Designing a small helical binder for a bacterial nucleotidyl transferase domain

A surface that mixes carboxylates with exposed hydrophobic side chains poses a chemical problem: a partner must cover the greasy patches without leaving charges stranded away from water. Such is this site on a bacterial polymerase nucleotidyl transferase domain-containing protein. All structures and outcomes here are computed, and none has been tested by experiment.

Target sequence: MKITKDKNLKIFIDQLRKHFGRNLKKIILFGSRARGDYTDDSDYDFILIFDEVTPQIKNKLDGLCLEMLLEHEMVISDFALTEEDLERKRYEPFIMNAKREGVLL

The starting binder, a 63-residue miniprotein: DDEDDKRFLILLLKLYNKLKREKRRIRYNPEERKAFSYIASFLRREIRYAAAKIKESDRDDDR

A model of the two together, with the target as the first chain:
């Protein structure tokens, strides 16, 4: 899959960087969109790595995901983690799946 | 009202997120995975329907 051809993905990535700046360290796309076996109705599955995950960050992220749904019909499933969270959860199935198939954006 | 609908939709999205995470954890039982997939698909359809209703209501307010 050519990520640069997905306008909605580009919009979301741009909005993520705009809203979170340097606090957002990594954007990892995984699932069918990363594997290439998606349909038009498939979710976008993300792991988002932050310096810290606060209620304020979660609230901003919820609002952005809602905006993407309402304006672009993009269904986003996101998991906001720190690097410490990522290491602690390294054997959880969704982390193992993301490491196997994920695309660093 | 519109703000309540949007807040509810955010809660539905959060619930959907949790359900998908749990479905991935239940990888060794095919019947449980089918049940979780069914519920996840239902919730996703409800989310899209709720989003469409909000968009329709916004257009009506512009008249």
């Amino acid at each position: 899959m050519k990520i640069t051809k997905d306008k909605n993905l580009k919009i979301f990535i741009d909005q993520l960087r705009k809203h979170f700046g340097r606090n957002l360290k990594k954007i990892i796309l995984f699932g069918s969109r990363a594997r290439g076996d998606y349909t038009d109705d498939s979710d976008y599955d993300f792991i988002l790595i932050f310096d810290e995950v606060t209620p304020q960050i979660k609230n901003k992220l919820d609002g952005l995901c809602l905006e993407m749904l309402l304006e672009h019909e993009m269904v986003i499933s996101d998991f906001a983690l720190t690097e410490e969270d990522l290491e602690r959860k390294r054997y959880e199935p969704f982390i193992m799946n993301a490491k196997r198939e994920g695309v660093l954006l | 009202d519109d703000e309540d609908d949007k807040r509810f939709l955010i809660l539905l999205l959060k619930l959907y997120n949790k359900l998908k995470r749990e479905k991935r954890r239940i990888r060794y039982n095919p019947e449980e995975r089918k049940a979780f997939s069914y519920i996840a698909s239902f919730l996703r359809r409800e989310i899209r329907y709720a989003a469409a209703k909000i968009k329709e209501s916004d257009r009506d307010d512009d008249r």

Two binder helices face the target. Mutations are always in the binder, and each round is compared with the working design, the best so far.

1. Per the model, Lys20→Leu with Lys55→His probably lowers affinity sharply. In the starting design, Lys20 on the first helix forms salt bridges with target Asp43 and Asp45, while Lys55 on the second pairs with target Glu73. Losing those charges is a plausible cause, but the mutant has no reliable pose to inspect. Both mutations are dropped.

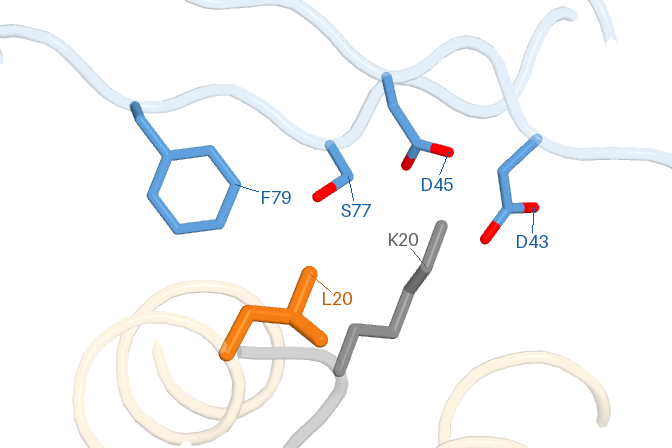
Lys20→Leu near target Asp43, Asp45 and Ser77, with the old side chain gray, the new one orange and target residues blue. Only one of the repeated predictions is pictured each time, with dashes for its possible hydrogen bonds; the description keeps to bonds found in a majority of the models.

2. With Ile10→Val, Asn17→Arg and Arg48→Ala, predicted binding holds. Valine still touches target Asp62 and Leu66, and Arg48 had only grazed the target. Arg17 trades hydrogen bonds to target Ser77 and the Asp78 backbone for salt bridges to Asp62 and Asp78, perhaps an even exchange. The working design stands.

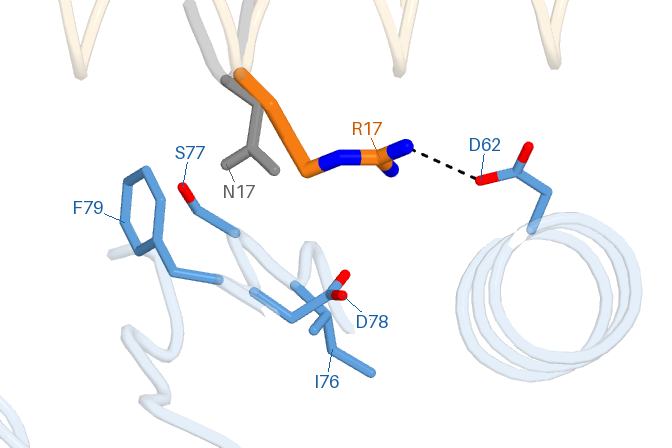
Asn17→Arg with target Asp62, Ser77 and Asp78.

3. When Leu9→Phe, Lys20→Glu and Ile54→Glu are introduced, the modelled complex is far weaker, and the set is discarded. No trustworthy pose emerges. The old contacts suggest that Glu20 would face two target aspartates and Glu54 would put a charge against target Leu70, while Phe9 adds bulk beside Leu66 and Leu69.

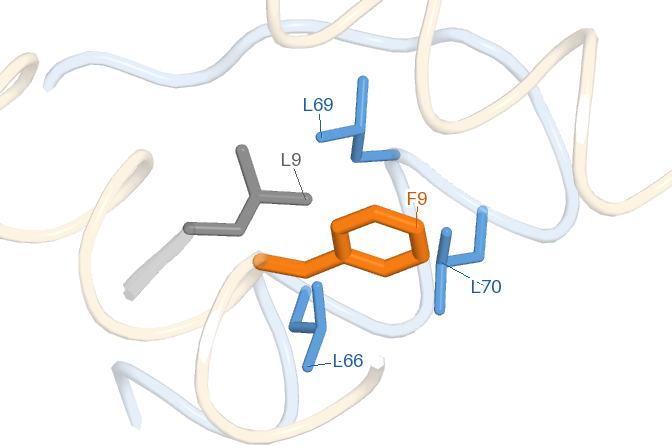
Leu9→Phe beside target Leu66, Leu69 and Leu70.

4. For Leu9→Gln with Tyr16→Phe, predicted affinity goes down. Gln9 still lies against target Leu66 and Leu69, but a polar amide probably suits them less well. Phe16 gives up a hydrogen bond to target Asp43 and gains contact with Val75. Either could be responsible, and neither is kept.

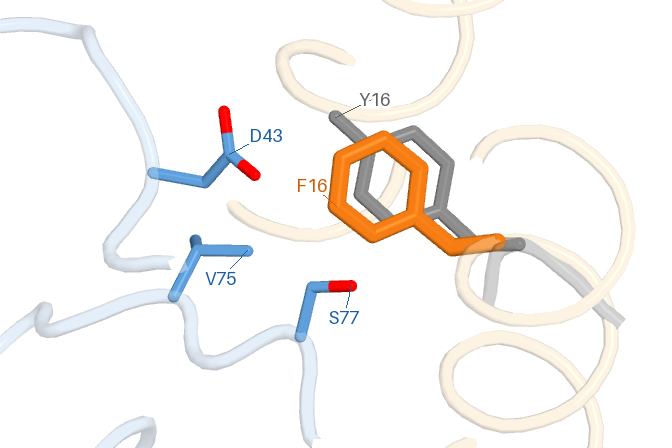
Tyr16→Phe with target Asp43, Val75 and Ser77.

5. Under Lys14→Glu, Arg21→Glu and Arg44→Gln, the computed interface becomes neither stronger nor weaker, so the working design stays. Glu14 puts a like charge near target Asp62, Glu21 largely leaves Phe79 and Phe94, and Gln44 loses the links to Asp41 and Asp43. Small gains elsewhere may compensate, but the contacts do not really explain this tolerance.

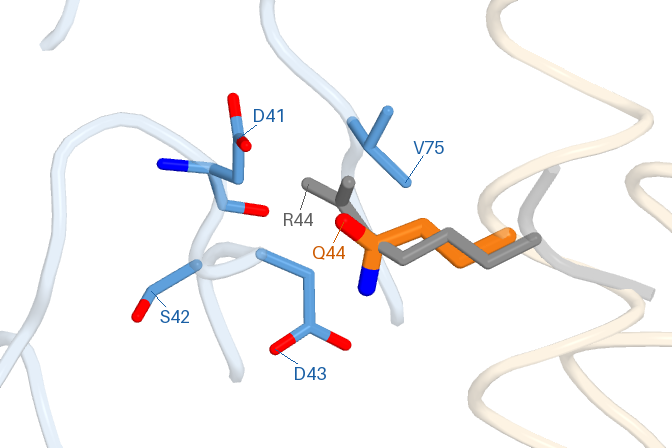
Arg44→Gln near target Asp41, Asp43 and Val75.

6. After Leu13→Ile, Arg48→His and Ala51→Gly, the binder is predicted to hold on more loosely. Positions 13 and 51 both lose their packing against target Leu69, which may leave that leucine poorly covered, and glycine can also destabilize a helix. His48, like the arginine, hardly reaches the target. The set is dropped.

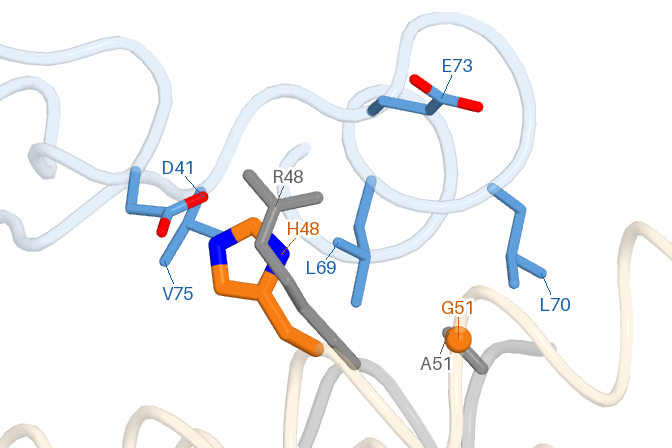
Arg48→His and Ala51→Gly near target Leu69, Leu70 and Glu73.

7. Per the model, Leu9→Met with Arg24→Ala probably boosts affinity. Met9 keeps target Leu66 but lets go of Leu69, and binder Leu13 now also reaches Leu66. Ala24 gives up packing on target Phe30 and Phe94 and a salt bridge to Asp45. Burying the arginine may have been costly, though the contacts alone do not explain the gain. This becomes the working design.

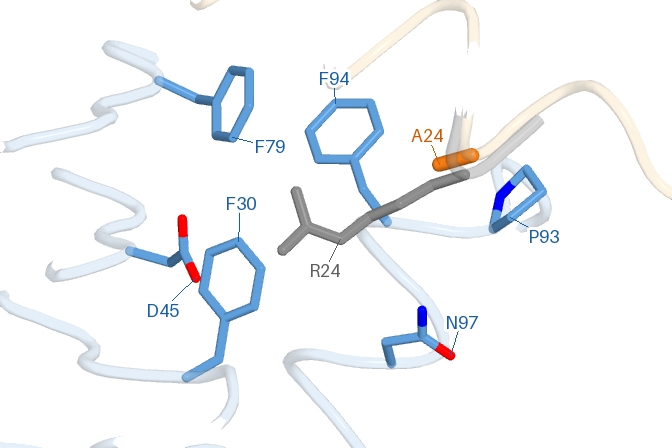
Arg24→Ala with target Phe30, Asp45, Pro93 and Phe94.

8. With Lys14→Arg, Arg25→Gln and Lys55→Arg, predicted binding improves. Arg14 adds packing to its salt bridge with target Asp62. Where Arg25 only brushed target Pro93, glutamine hydrogen-bonds to Glu92 and the Phe94 backbone. Arg55 trades the Glu73 salt bridge for hydrogen bonds to the backbone of target Leu69 and Leu70, a job suited to its several donors. All three are carried forward and share the credit.

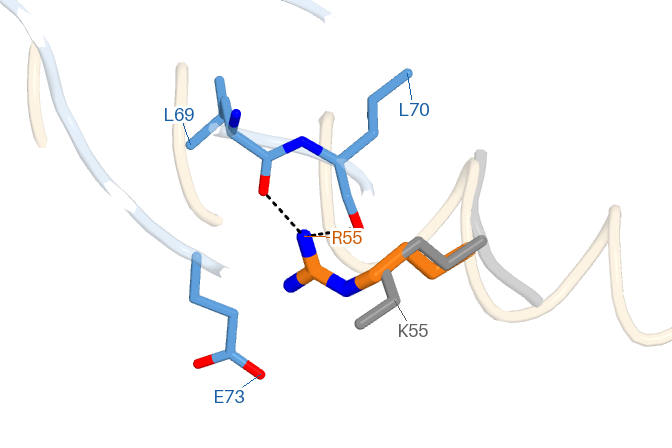
Lys55→Arg with target Leu69, Leu70 and Glu73.

9. When Lys6→Arg, Tyr16→Phe and Asn17→Ala are introduced, the modelled complex is about as tight as before. Arg6 stays on target Leu66. Positions 16 and 17 lose their hydrogen bonds but pack against target Val75, Ser77 and Phe79, which may offset the loss. The working design is unchanged.

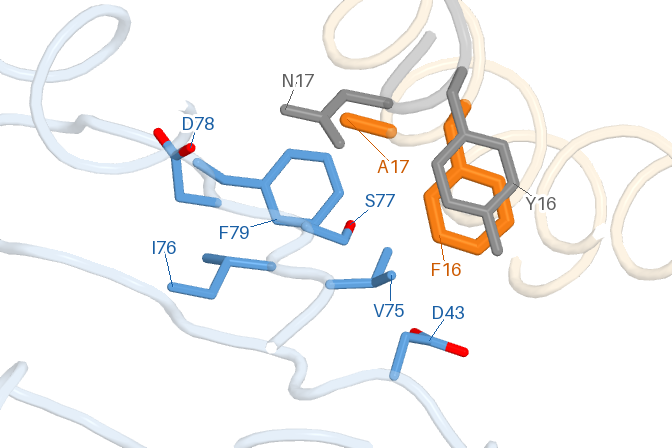
Asn17→Ala and Tyr16→Phe with target Asp43, Val75, Ser77 and Phe79.

10. For Ala51→Ile, Ile54→Tyr and Arg55→Val, predicted affinity falls steeply. Val55 has no lasting contact, so the hydrogen bonds to the target backbone at Leu69 and Leu70 vanish. The larger Ile51 and Tyr54 both touch Leu70 and may crowd it. None is retained.

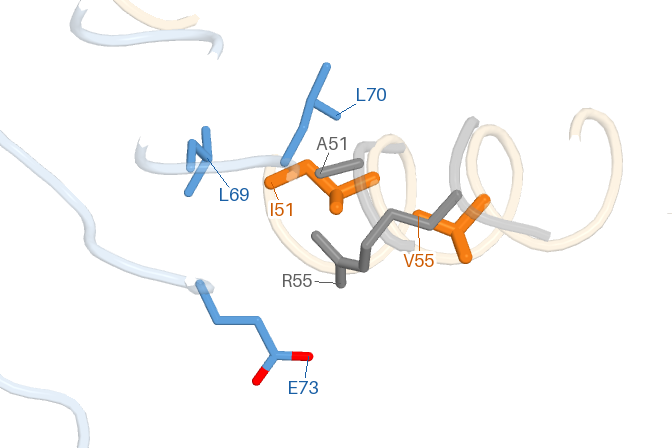
Ala51→Ile and Arg55→Val facing target Leu69, Leu70 and Glu73.

11. Under Lys6→His, Arg14→Gln and Arg27→Met, the computed interface keeps about the same strength. His6 touches target Leu70 as well as Leu66, and Met27, in the binder's loop, rests on target Pro93 as arginine did. Gln14 replaces the Asp62 salt bridge with a hydrogen bond, suggesting that charge is optional here. The working design stands.

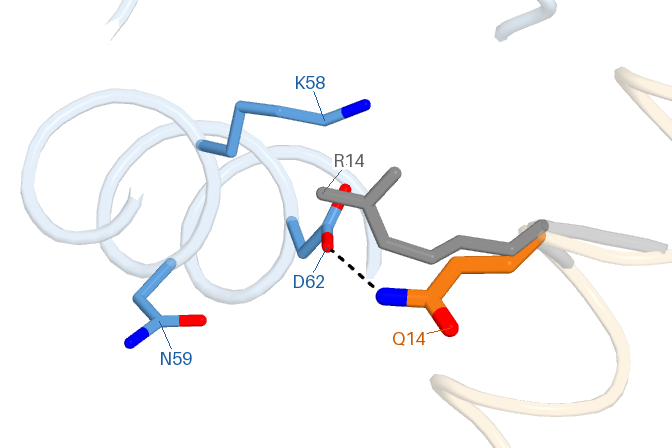
Arg14→Gln near target Asn59 and Asp62.

12. After Lys6→Arg, Ile10→Val and Arg44→Lys, the binder is expected to hold on about as tightly. These conservative swaps preserve most contacts: Lys44 still pairs with target Asp41 and Asp43, and Val10 still meets Asp62 and Leu66. Arg6 adds a salt bridge to target Glu67 without evident benefit. Nothing is adopted.

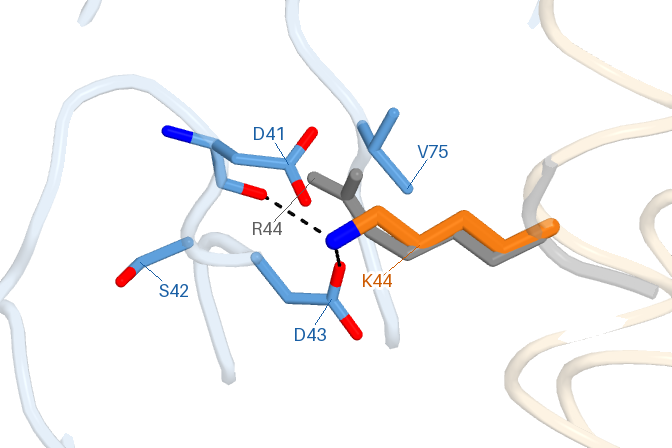
Arg44→Lys with target Asp41, Asp43 and Val75.

13. Per the model, Tyr16→Arg, Ala24→Met and Gln25→Gly probably lower affinity a great deal. Gly25 forfeits the hydrogen bonds to target Glu92 and Phe94 and may loosen the helix. Arg16 trades packing and a hydrogen bond for a salt bridge with target Asp43, while Met24 puts bulk back against Phe30. The causes cannot be separated, and the set is discarded.

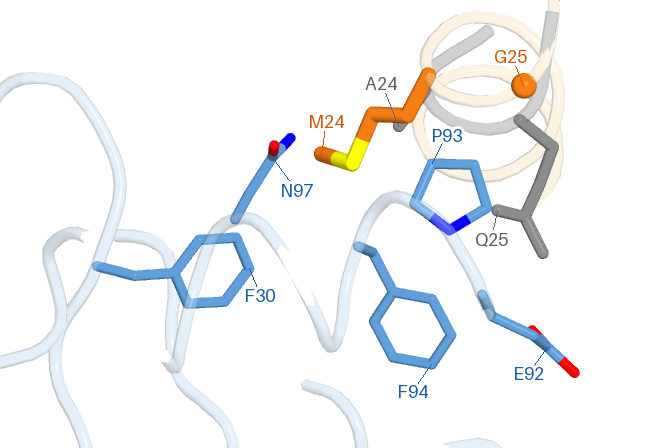
Ala24→Met and Gln25→Gly near target Phe30, Glu92 and Phe94.

14. With Tyr16→Phe, Ala40→Ile and Asp58→Glu, predicted binding improves, and all three enter the working design. Phe16 again exchanges the hydrogen bond to target Asp43 for packing on Val75, and binder Asn17 gains a hydrogen bond to Asp78. Ile40 and Glu58 make no persistent target contact but might stabilize their helix. Phe16 also appeared in rounds 4 and 9 without a net gain, so it cannot take sole credit.

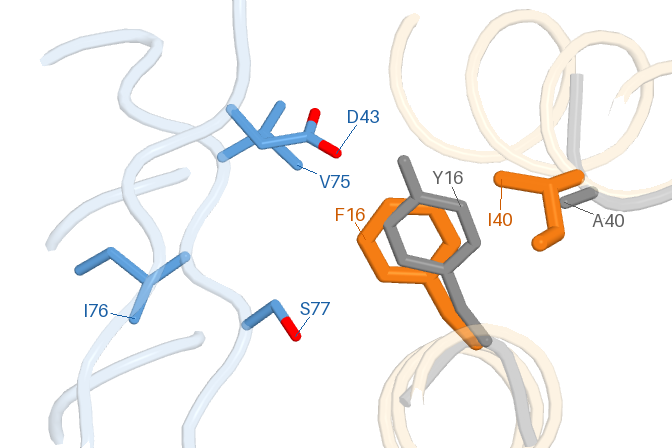
Tyr16→Phe and Ala40→Ile, shown with target Asp43, Val75 and Ser77.

15. When Ile10→Trp and Phe16→Lys are introduced, the modelled complex is weaker. Trp10 hydrogen-bonds to target Asp62 but leaves Leu66. Lys16 bonds to target Asp43 and Ser77 but leaves Val75, and binder Leu13 loses both its leucine partners. The new polar contacts seem not to repay the lost packing, and the pair is dropped.

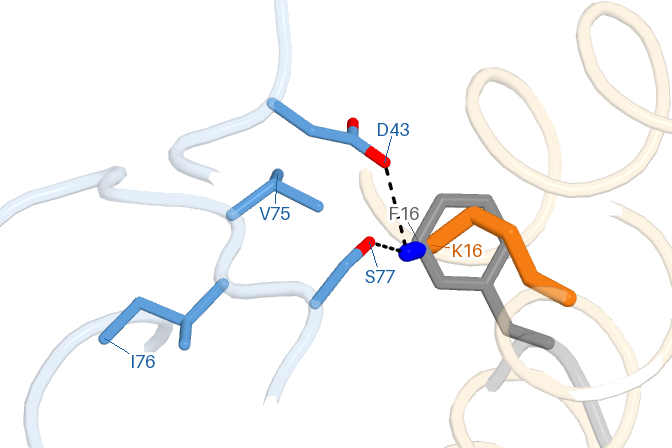
Phe16→Lys with target Asp43, Val75 and Ser77.

16. For Arg27→Pro with Arg48→Asn, predicted affinity goes down. Pro27 loses target Pro93, and the shorter Asn48 no longer reaches the Asp41 backbone. Since alanine at 48 was tolerated in round 2, albeit in an earlier design, a loop reshaped by proline is a reasonable suspect. Neither is kept.

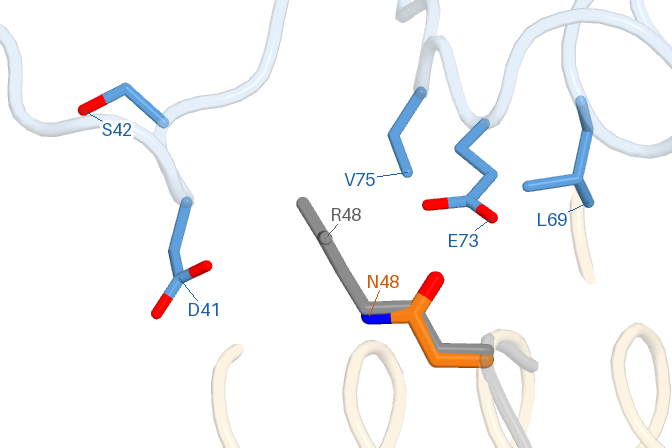
Arg48→Asn near target Asp41, Leu69 and Val75.

17. Under Ile10→Lys, Arg14→Tyr and Ile47→Met, the computed interface becomes weaker. Lys10 keeps only target Leu66, setting a charged residue against it, and Tyr14 loses the bonds to Asn59 and Asp62. Met47 packs more fully on target Leu69, apparently too little to compensate. The set is dropped.

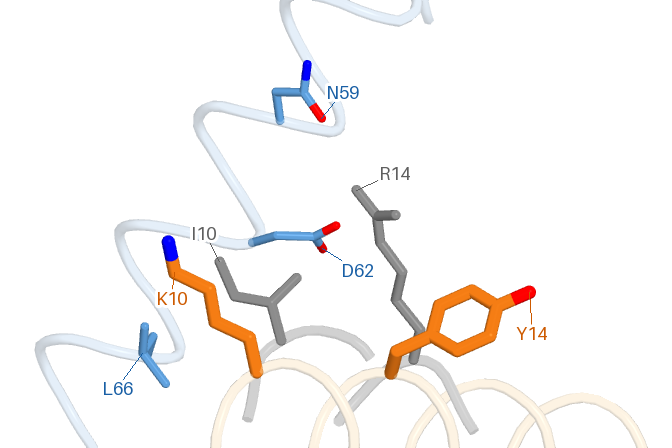
Ile10→Lys and Arg14→Tyr with target Asn59, Asp62 and Leu66.

The best design overall is that of round 14, which includes the mutations from rounds 7 and 8. It is predicted to bind far better than the start, with a confidently modelled interface.

Its sequence: DDEDDKRFMILLLRLFNKLKREKAQIRYNPEERKAFSYIISFLRREIRYAAAKIRESERDDDR

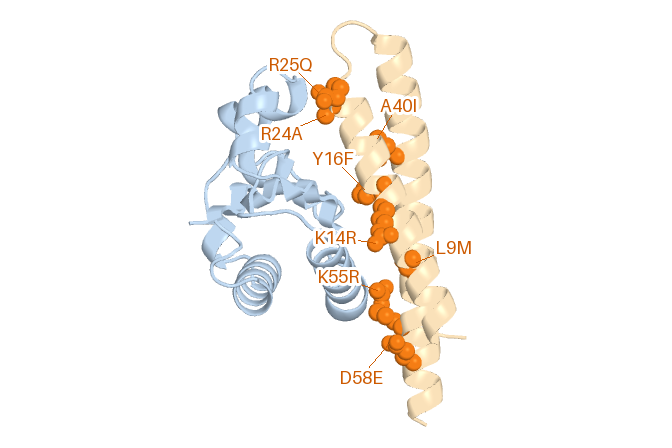
The final complex, with the target pale blue, the binder pale orange and side chains that differ from the start as orange spheres.

What does this target want? Mutations always came in groups, so each preference is an inference. The predictions favor covering target Leu66, Leu69 and Leu70 with modestly sized nonpolar side chains at binder positions 9, 10, 13, 51 and 54. They favor lysine at 20 for target Asp43 and Asp45, an aromatic ring at 16 beside Val75, and a small residue at 24 against Phe94. Hydrogen bonds from Gln25 and Arg55 to the target backbone appear to secure the two ends of the site.

Binder Arg14, Asn17 and Arg44 add polar contacts but tolerate some replacements, as does Lys6. The predictions discourage removing the positive charge at 20, putting charge at 16 or against the leucines, crowding that patch with large rings, and placing glycine in the helices or proline at 27. An extra salt bridge alone is not expected to improve binding.